User: How can a small helical binder grip a site that mixes positive charges with nonpolar patches, spread over helices, strands and loops? The target is an HxlR family transcriptional regulator from the Terrabacteria group.

Target sequence: MSKIIGSTPALALLPPEAFQQGCPTRAILEEVTNRWSPLILAALLGEPLRFSALNTKVQGISQKMLSQNLKVLVRSGLVERSVASTIPPQVTYTLTASGTELATMMCGLIHWMGGRTEQFRAAHERYDADSNQFDLGSGHSAQEGAMA

Starting minibinder: GDDEEEEEGDEEAEEFDEEIAEEYVEPYREELGLSRREQRRARRIMRRYIARGDMAVFDNWDDDPEALLAFMADFMDERHFRRAERELRRRFR

Modelled complex:
Amino acid sequence: MSKIIGSTPALALLPPEAFQQGCPTRAILEEVTNRWSPLILAALLGEPLRFSALNTKVQGISQKMLSQNLKVLVRSGLVERSVASTIPPQVTYTLTASGTELATMMCGLIHWMGGRTEQFRAAHERYDADSNQFDLGSGHSAQEGAMA
Amino acid sequence: GDDEEEEEGDEEAEEFDEEIAEEYVEPYREELGLSRREQRRARRIMRRYIARGDMAVFDNWDDDPEALLAFMADFMDERHFRRAERELRRRFR
């Protein structure tokens, strides 16, 4: 018998408790897959950046949210703060080795999405058109045949 | 349900903010010879910016000498500030 229908090499890479509450891997996942962290990490992959440059590059993030995310990423060892001894001091954010590895994977994920934006747009249009058809066509005779 | 002040008591976040504040103060202490009183005031002011997440202000001082000097006036003793002010204005031409 084959080693089971649905055996997936990618699933074998997961820690055994990946789907359980309290798994340490899930805590890391939550820190780095929030709305902003993938973009912050990707932005730093190109070069070290000042706070204001990073805030400009990741459009739409507030300064408070950027500061909070950077604190988490620094605490997690993914980003490093460097302070130049000048007046005024100049602070730069840089990926650590672990941060670079993760940022590279995040760029791959974003790249996968970017290659499919038209596909997603078309899917949304199709869904929205079907929903409008239900709203407008409550009396349509073909409704049951279409609902499979 | 929108009471977010309960998270302001996070001891780890406050310790991290204090560490960052100290890193920002150290260059002023070294280059200007800040007194212990001046250092305490500077740390207090820095912590306030950091706690608010207003970190872009630090980058703006690179190209805005009036804002930098206003910030320095808040923690430096008056005579010390006047000396530093004169030197820094020569640099920002």
């Amino acid at each position: 018998m084959s080693k089971i229908i649905g055996s997936t090499p990618a699933l074998a890479l997961l820690p055994p408790e990946a789907f359980q509450q309290g798994c340490p891997t899930r805590a890391i996942l939550e820190e780095v897959t929030n709305r902003w962290s993938p973009l912050i990490l990707a932005a730093l992959l190109g070069e070290p950046l000042r706070f204001s440059a990073l805030n400009t590059k990741v459009q739409g993030i507030s300064q408070k949210m950027l500061s909070q995310n950077l604190k988490v990423l620094v605490r997690s060892g993914l980003v490093e703060r460097s302070v130049a001894s000048t007046i005024p001091p100049q602070v730069t954010y840089t990926l650590t080795a672990s941060g670079t590895e993760l940022a590279t994977m995040m760029c791959g994920l974003i790249h996968w999405m970017g290659g499919r934006t038209e596909q997603f747009r078309a899917a949304h249009e199709r869904y929205d058109a079907d929903s409008n058809q239900f709203d407008l066509g409550s009396g349509h005779s073909a409704q049951e045949g279409a609902m499979a | 349900g929108d009471d977010e002040e309960e998270e302001e008591g996070d001891e780890e976040a406050e310790e991290f903010d204090e560490e960052i504040a100290e890193e920002y103060v150290e260059p002023y202490r070294e280059e200007l010879g800040l007194s212990r009183r001046e250092q305490r005031r500077a740390r207090r002011i820095m912590r306030r910016y950091i706690a608010r997440g207003d970190m872009a202000v630090f980058d703006n001082w690179d190209d805005d000498p009036e804002a930098l000097l206003a910030f320095m006036a808040d923690f430096m003793d008056e005579r010390h500030f006047r000396r530093a002010e004169r030197e820094l204005r020569r640099r920002f031409r």

Model: It has to satisfy polar groups that lose their water while fitting closely against the nonpolar surface. All structures and effects here come from computational prediction, not measurement.

User: The binder's Asp59, in helix 3, forms a salt bridge with target Arg50 and hydrogen bonds to Ser52 and the backbone of Phe51 and Ser52. Which direction does binding move with D59L?

Model: Sharply downward, the prediction says, and no reliable bound arrangement emerges. Leucine is similar in size, but its side chain offers neither charge nor hydrogen bonds, which probably explains the loss.

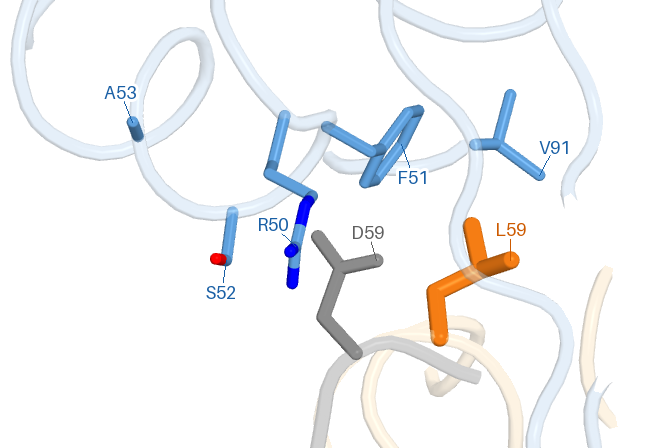
D59L near target Arg50, Phe51 and Ser52, with the old side chain gray, the new one orange and target residues blue. The close-ups each come from a single predicted structure, whose polar contacts are dashed; the text follows the consensus of the predictions, so the two can differ.

User: Binder Met55 in helix 3 rests on target Phe51, and Leu68 in helix 4 on target Pro88. What consequence do M55L and L68W together have?

Model: Predicted binding becomes weaker. Leu55 leaves Phe51 and only grazes the target's Ser67 and Tyr93, while Trp68 covers Ile87 and Pro88. Branched leucine may lack methionine's reach, but either mutation could be responsible.

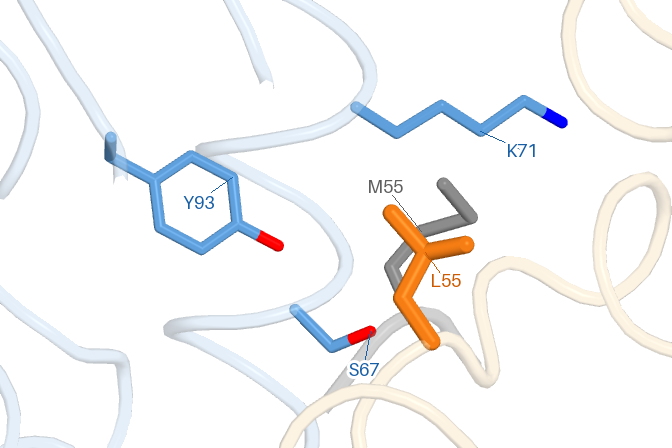
M55L near target Ser67 and Tyr93, with the old binder overlaid on the new pose.

User: Binder Asp62 pairs with target Arg50 and touches Gln90. Is binding worse or better with D62T plus M55A, which shortens the side chain on Phe51?

Model: Worse, as modelled. Ala55 has no lasting contact, and Thr62 makes a hydrogen bond to Arg50 in place of the salt bridge. Both losses could matter.

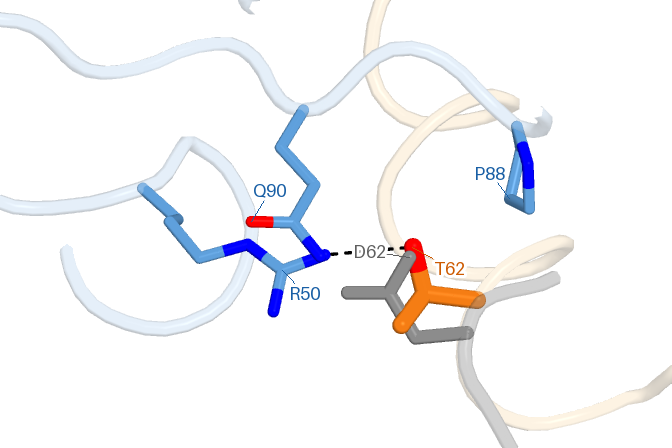
D62T near target Arg50, Pro88 and Gln90.

User: Gly53, in a binder loop, just brushes target Phe51, Gln63, Lys64 and Ser67. Which way does binding move with G53Y?

Model: Steeply downward in the prediction, with no dependable placement on the target. There may be no room for a ring, or the loop may need glycine's backbone freedom.

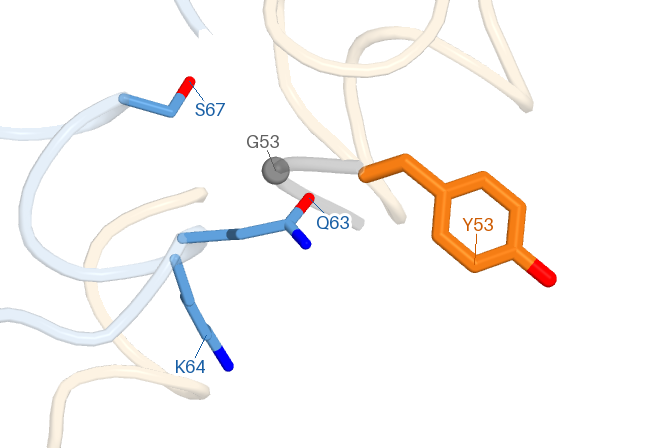
G53Y overlaid on the earlier pose, near target Gln63, Lys64 and Ser67.

User: Pro27, in binder helix 1, lies against target Ser85 and Pro89. What does P27I do to binding?

Model: It is expected to weaken. Ile27 touches Val83 and Pro89, while binder Tyr24 gains contact with target Arg81, and binder Glu31 with Ser85. These gains don't explain the decline; perhaps proline shapes the helix to suit the target's loop.

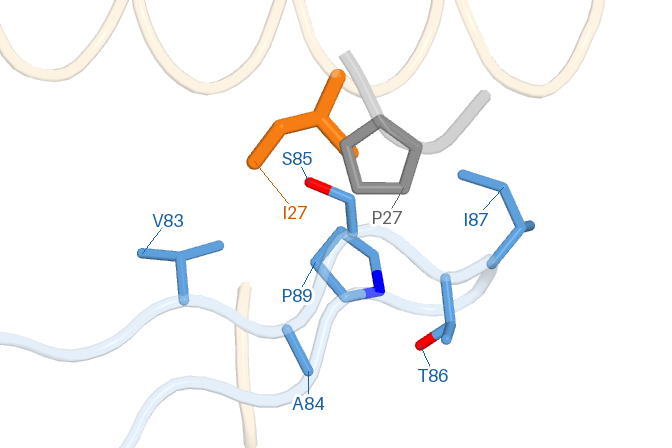
P27I near target Val83, Ser85 and Pro89.

User: Glu12, early in binder helix 1, makes a salt bridge with target Arg75. Is binding worse or better with E12D?

Model: Neither; the computed result is about the same. The shorter Asp12 hardly reaches Arg75, suggesting that this bridge contributes little.

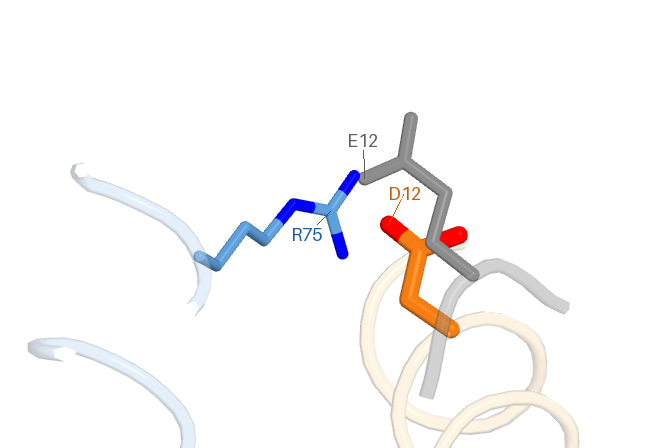
E12D beside target Arg75.

User: Ile20, in the same binder helix, leans on target Arg81. Where does binding go with I20L?

Model: Nowhere much; the prediction stays flat. Leu20 only skims Arg81, but binder Tyr24 now hydrogen bonds to that arginine, and the Gly53 backbone to target Ser67. Binder Pro27 loses target Ser85. These shifts may cancel out.

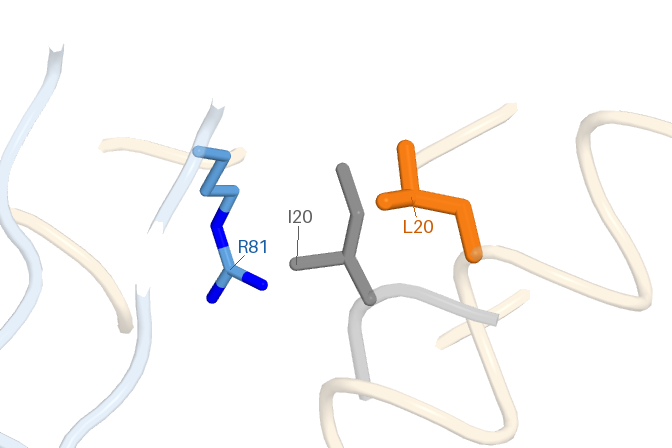
I20L beside target Arg81.

User: Glu31, further along binder helix 1, lies against target Ile87. What consequence does E31Y have?

Model: Predicted binding becomes far weaker, and the binder finds no convincing position. A rigid ring may fit poorly where glutamate's flexible chain lies, though the original contact alone doesn't explain so large a drop.

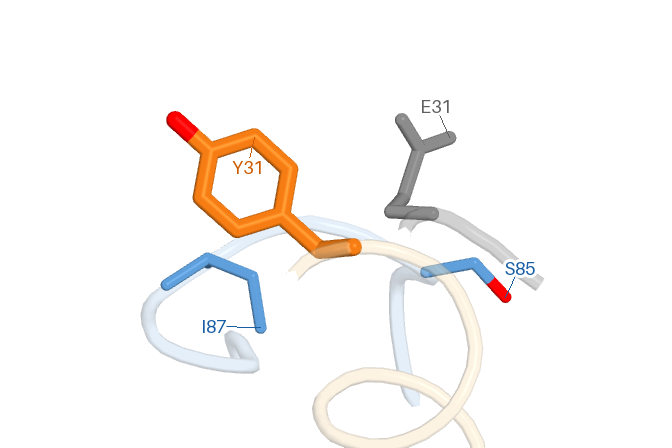
E31Y near target Ser85 and Ile87.

User: Is binding worse or better with D59S, which puts a hydroxyl where the binder's aspartate engages target Arg50, Phe51 and Ser52?

Model: Much worse, by prediction, with no trustworthy complex. Since leucine and serine both fare badly, neither size nor polarity seems enough. The site probably needs a carboxylate that can meet the arginine and backbone together.

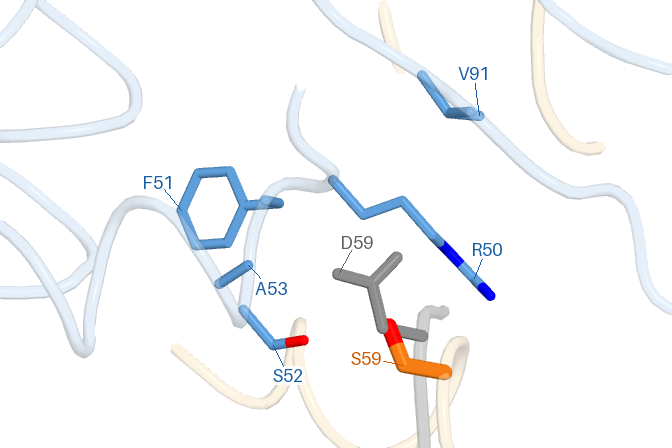
D59S near target Arg50, Phe51 and Ser52.

User: Binder Asp62 contacts target Arg50 and Gln90, and binder Leu68 contacts Pro88. Which direction does binding move with D62P and L68N?

Model: Downward, as computed. Pro62 touches Arg50, Pro88 and Gln90 but cannot form the salt bridge, and Asn68 stays on Pro88. The missing charge or the more polar partner for Pro88 could be the cause.

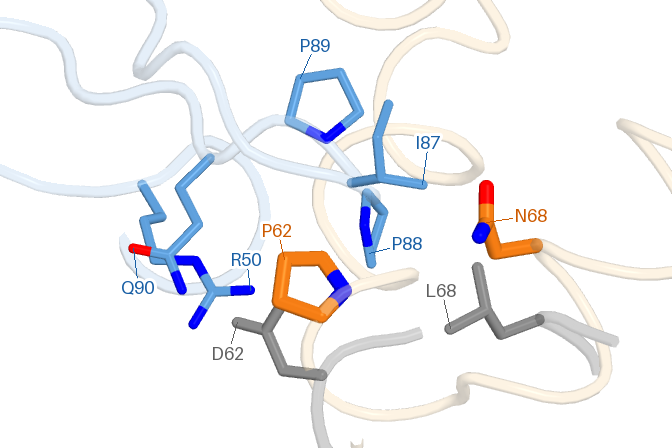
D62P and L68N near target Arg50, Pro88 and Gln90.

User: What follows from pairing E31D, which shortens the binder's acid on target Ile87, with G53Y in the loop by target Gln63 and Lys64?

Model: Binding is predicted to become far weaker, with no well-defined docking. G53Y does that alone, so this mutant says little about Asp31.

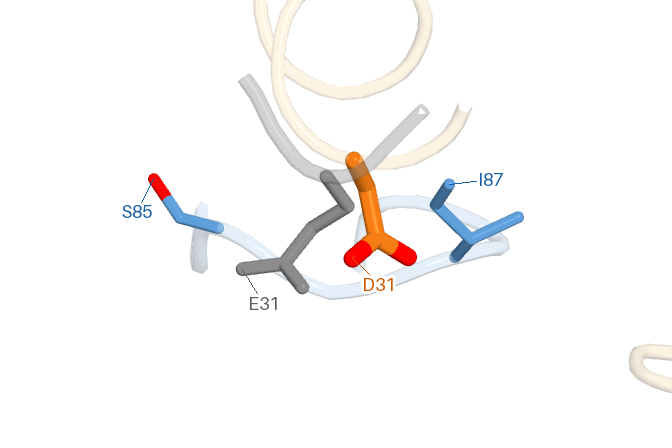
E31D near target Ser85 and Ile87.

User: Leu88, in binder helix 5, also rests on target Ile87. Is binding worse or better with L88R?

Model: Far worse in the prediction, which yields no credible bound pose. Arginine likely brings an unwelcome charge to a nonpolar contact, and might also disturb the binder's own packing.

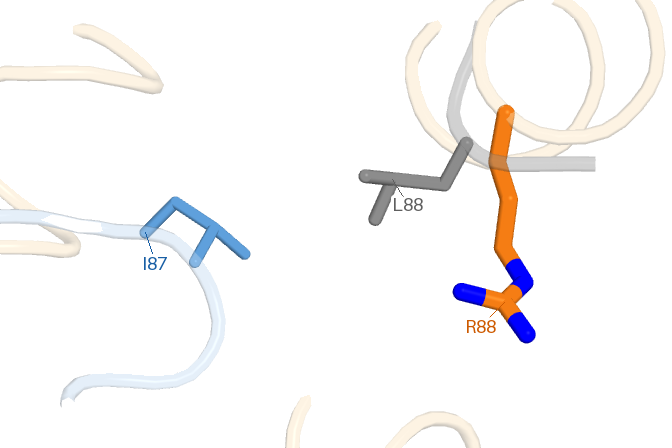
L88R overlaid on the earlier pose, beside target Ile87.

User: Tyr24, in binder helix 1, touches target Val91. Which way does binding move with Y24M?

Model: Upward, according to the model, and this mutant replaces the starting design as the current lead. Met24 reaches Val83 and Pro89 as well as Val91. Its flexible chain probably fits this nonpolar patch better than a flat ring.

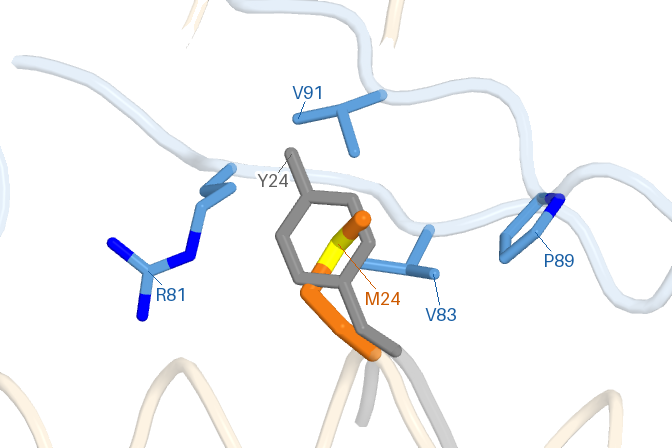
Y24M among target Val83, Pro89 and Val91.

User: Asp3, in a loop at the binder's N-terminus, has no persistent target contact. What consequence does D3N have?

Model: Essentially none; predicted binding is unchanged. Asn3 also stays clear of the target, so this charge appears unimportant. The current lead keeps Asp3.

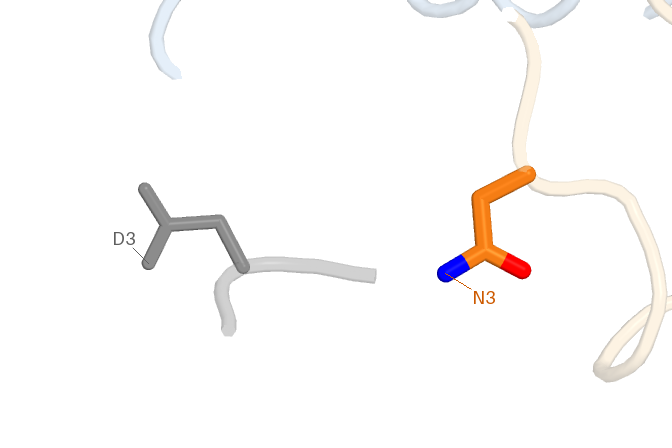
D3N, with the old binder overlaid on the new pose and no target residue close enough to draw.

User: Is binding worse or better with D3E, at that same free position, plus P27L, where the binder's proline meets target Ser85 and Pro89?

Model: Much worse, as modelled. Glu3 makes no stable contact, and Leu27 lies on Val83 and Pro89. Binder Met24 loses target Val91, Glu30 loses a hydrogen bond to target Ser85, and Asp59 loses its bridge to target Arg50. Given the P27I result, replacing proline is the likelier cause, though it isn't isolated here.

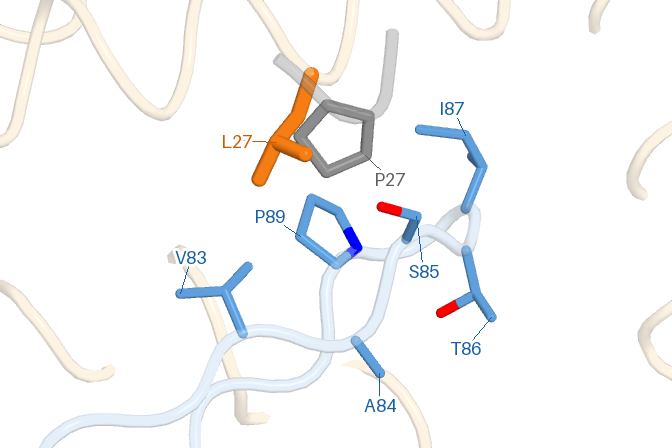
P27L near target Val83, Ser85 and Pro89.

User: In the current lead, Phe16 of helix 1 lies against target Lys71 and Val74. Which direction does binding move with F16Q?

Model: Upward in the prediction, so F16Q joins Y24M in the current lead. Gln16 still rests on Lys71 and adds hydrogen bonds to that residue's backbone and to target Arg81. An amide seems to suit these polar surroundings better than a ring that cannot make such bonds.

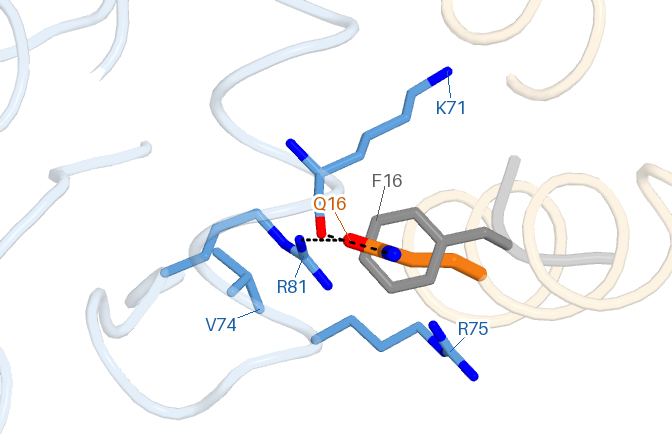
F16Q near target Lys71, Val74 and Arg81.

User: Binder Ile20 now touches target Lys71 and Arg81, and Tyr28 in the same helix touches target Ile87 and Pro89. What consequence do I20L and Y28F together have?

Model: Predicted binding becomes stronger, and both enter the current lead. Leu20 keeps Arg81, and Phe28 keeps both partners. Binder Pro27 trades target Pro89 for Thr86, binder Trp61 gains Pro89, and Asp62 hydrogen bonds to target Gln90. Binder Ile50 loses a backbone hydrogen bond to target Lys71, and binder Ala56 leaves Phe51.

Dropping the hydroxyl may suit the nonpolar loop. However, I20L was neutral only in an earlier background, so neither mutation can take sole credit.

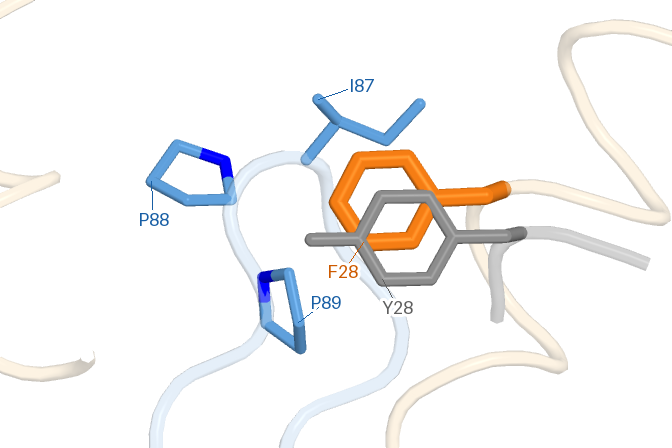
Y28F near target Ile87, Pro88 and Pro89.

User: Which design is best overall?

Model: The one carrying F16Q, I20L, Y24M and Y28F. It is predicted to bind far better than the start, with a confidently modelled interface.

Its sequence: GDDEEEEEGDEEAEEQDEELAEEMVEPFREELGLSRREQRRARRIMRRYIARGDMAVFDNWDDDPEALLAFMADFMDERHFRRAERELRRRFR

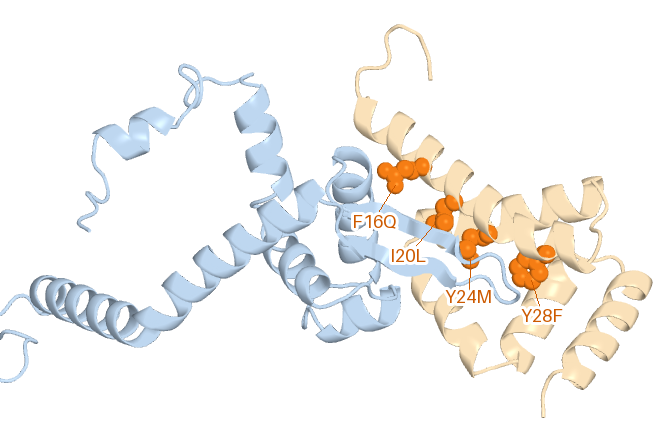
The final complex, with the target pale blue, the binder pale orange and side chains that differ from the start as orange spheres.

User: What does this target want from a binder?

Model: Around target Arg50, Phe51 and Ser52, the predictions favor aspartate at binder position 59. More tentatively, they favor Asp62 on Arg50 and Met55 on Phe51, since those change only in double mutants.

The target's nonpolar stretch from Val83 to Val91 favors close, mostly nonpolar partners: flexible Met24, Pro27, Leu88 and probably Phe28, supported by Trp61, Leu68 and the chain of Glu31. Near target Lys71 and Arg81, a hydrogen-bonding glutamine is preferred at binder position 16, alongside Asp17's salt bridge to Lys71. Binder positions 3, 12 and 20 tolerate conservative changes.

The predictions argue against removing the carboxylate at 59, putting tyrosine at 31 or 53, exchanging Pro27 for a branched side chain, or placing arginine at 88 against the target's Ile87.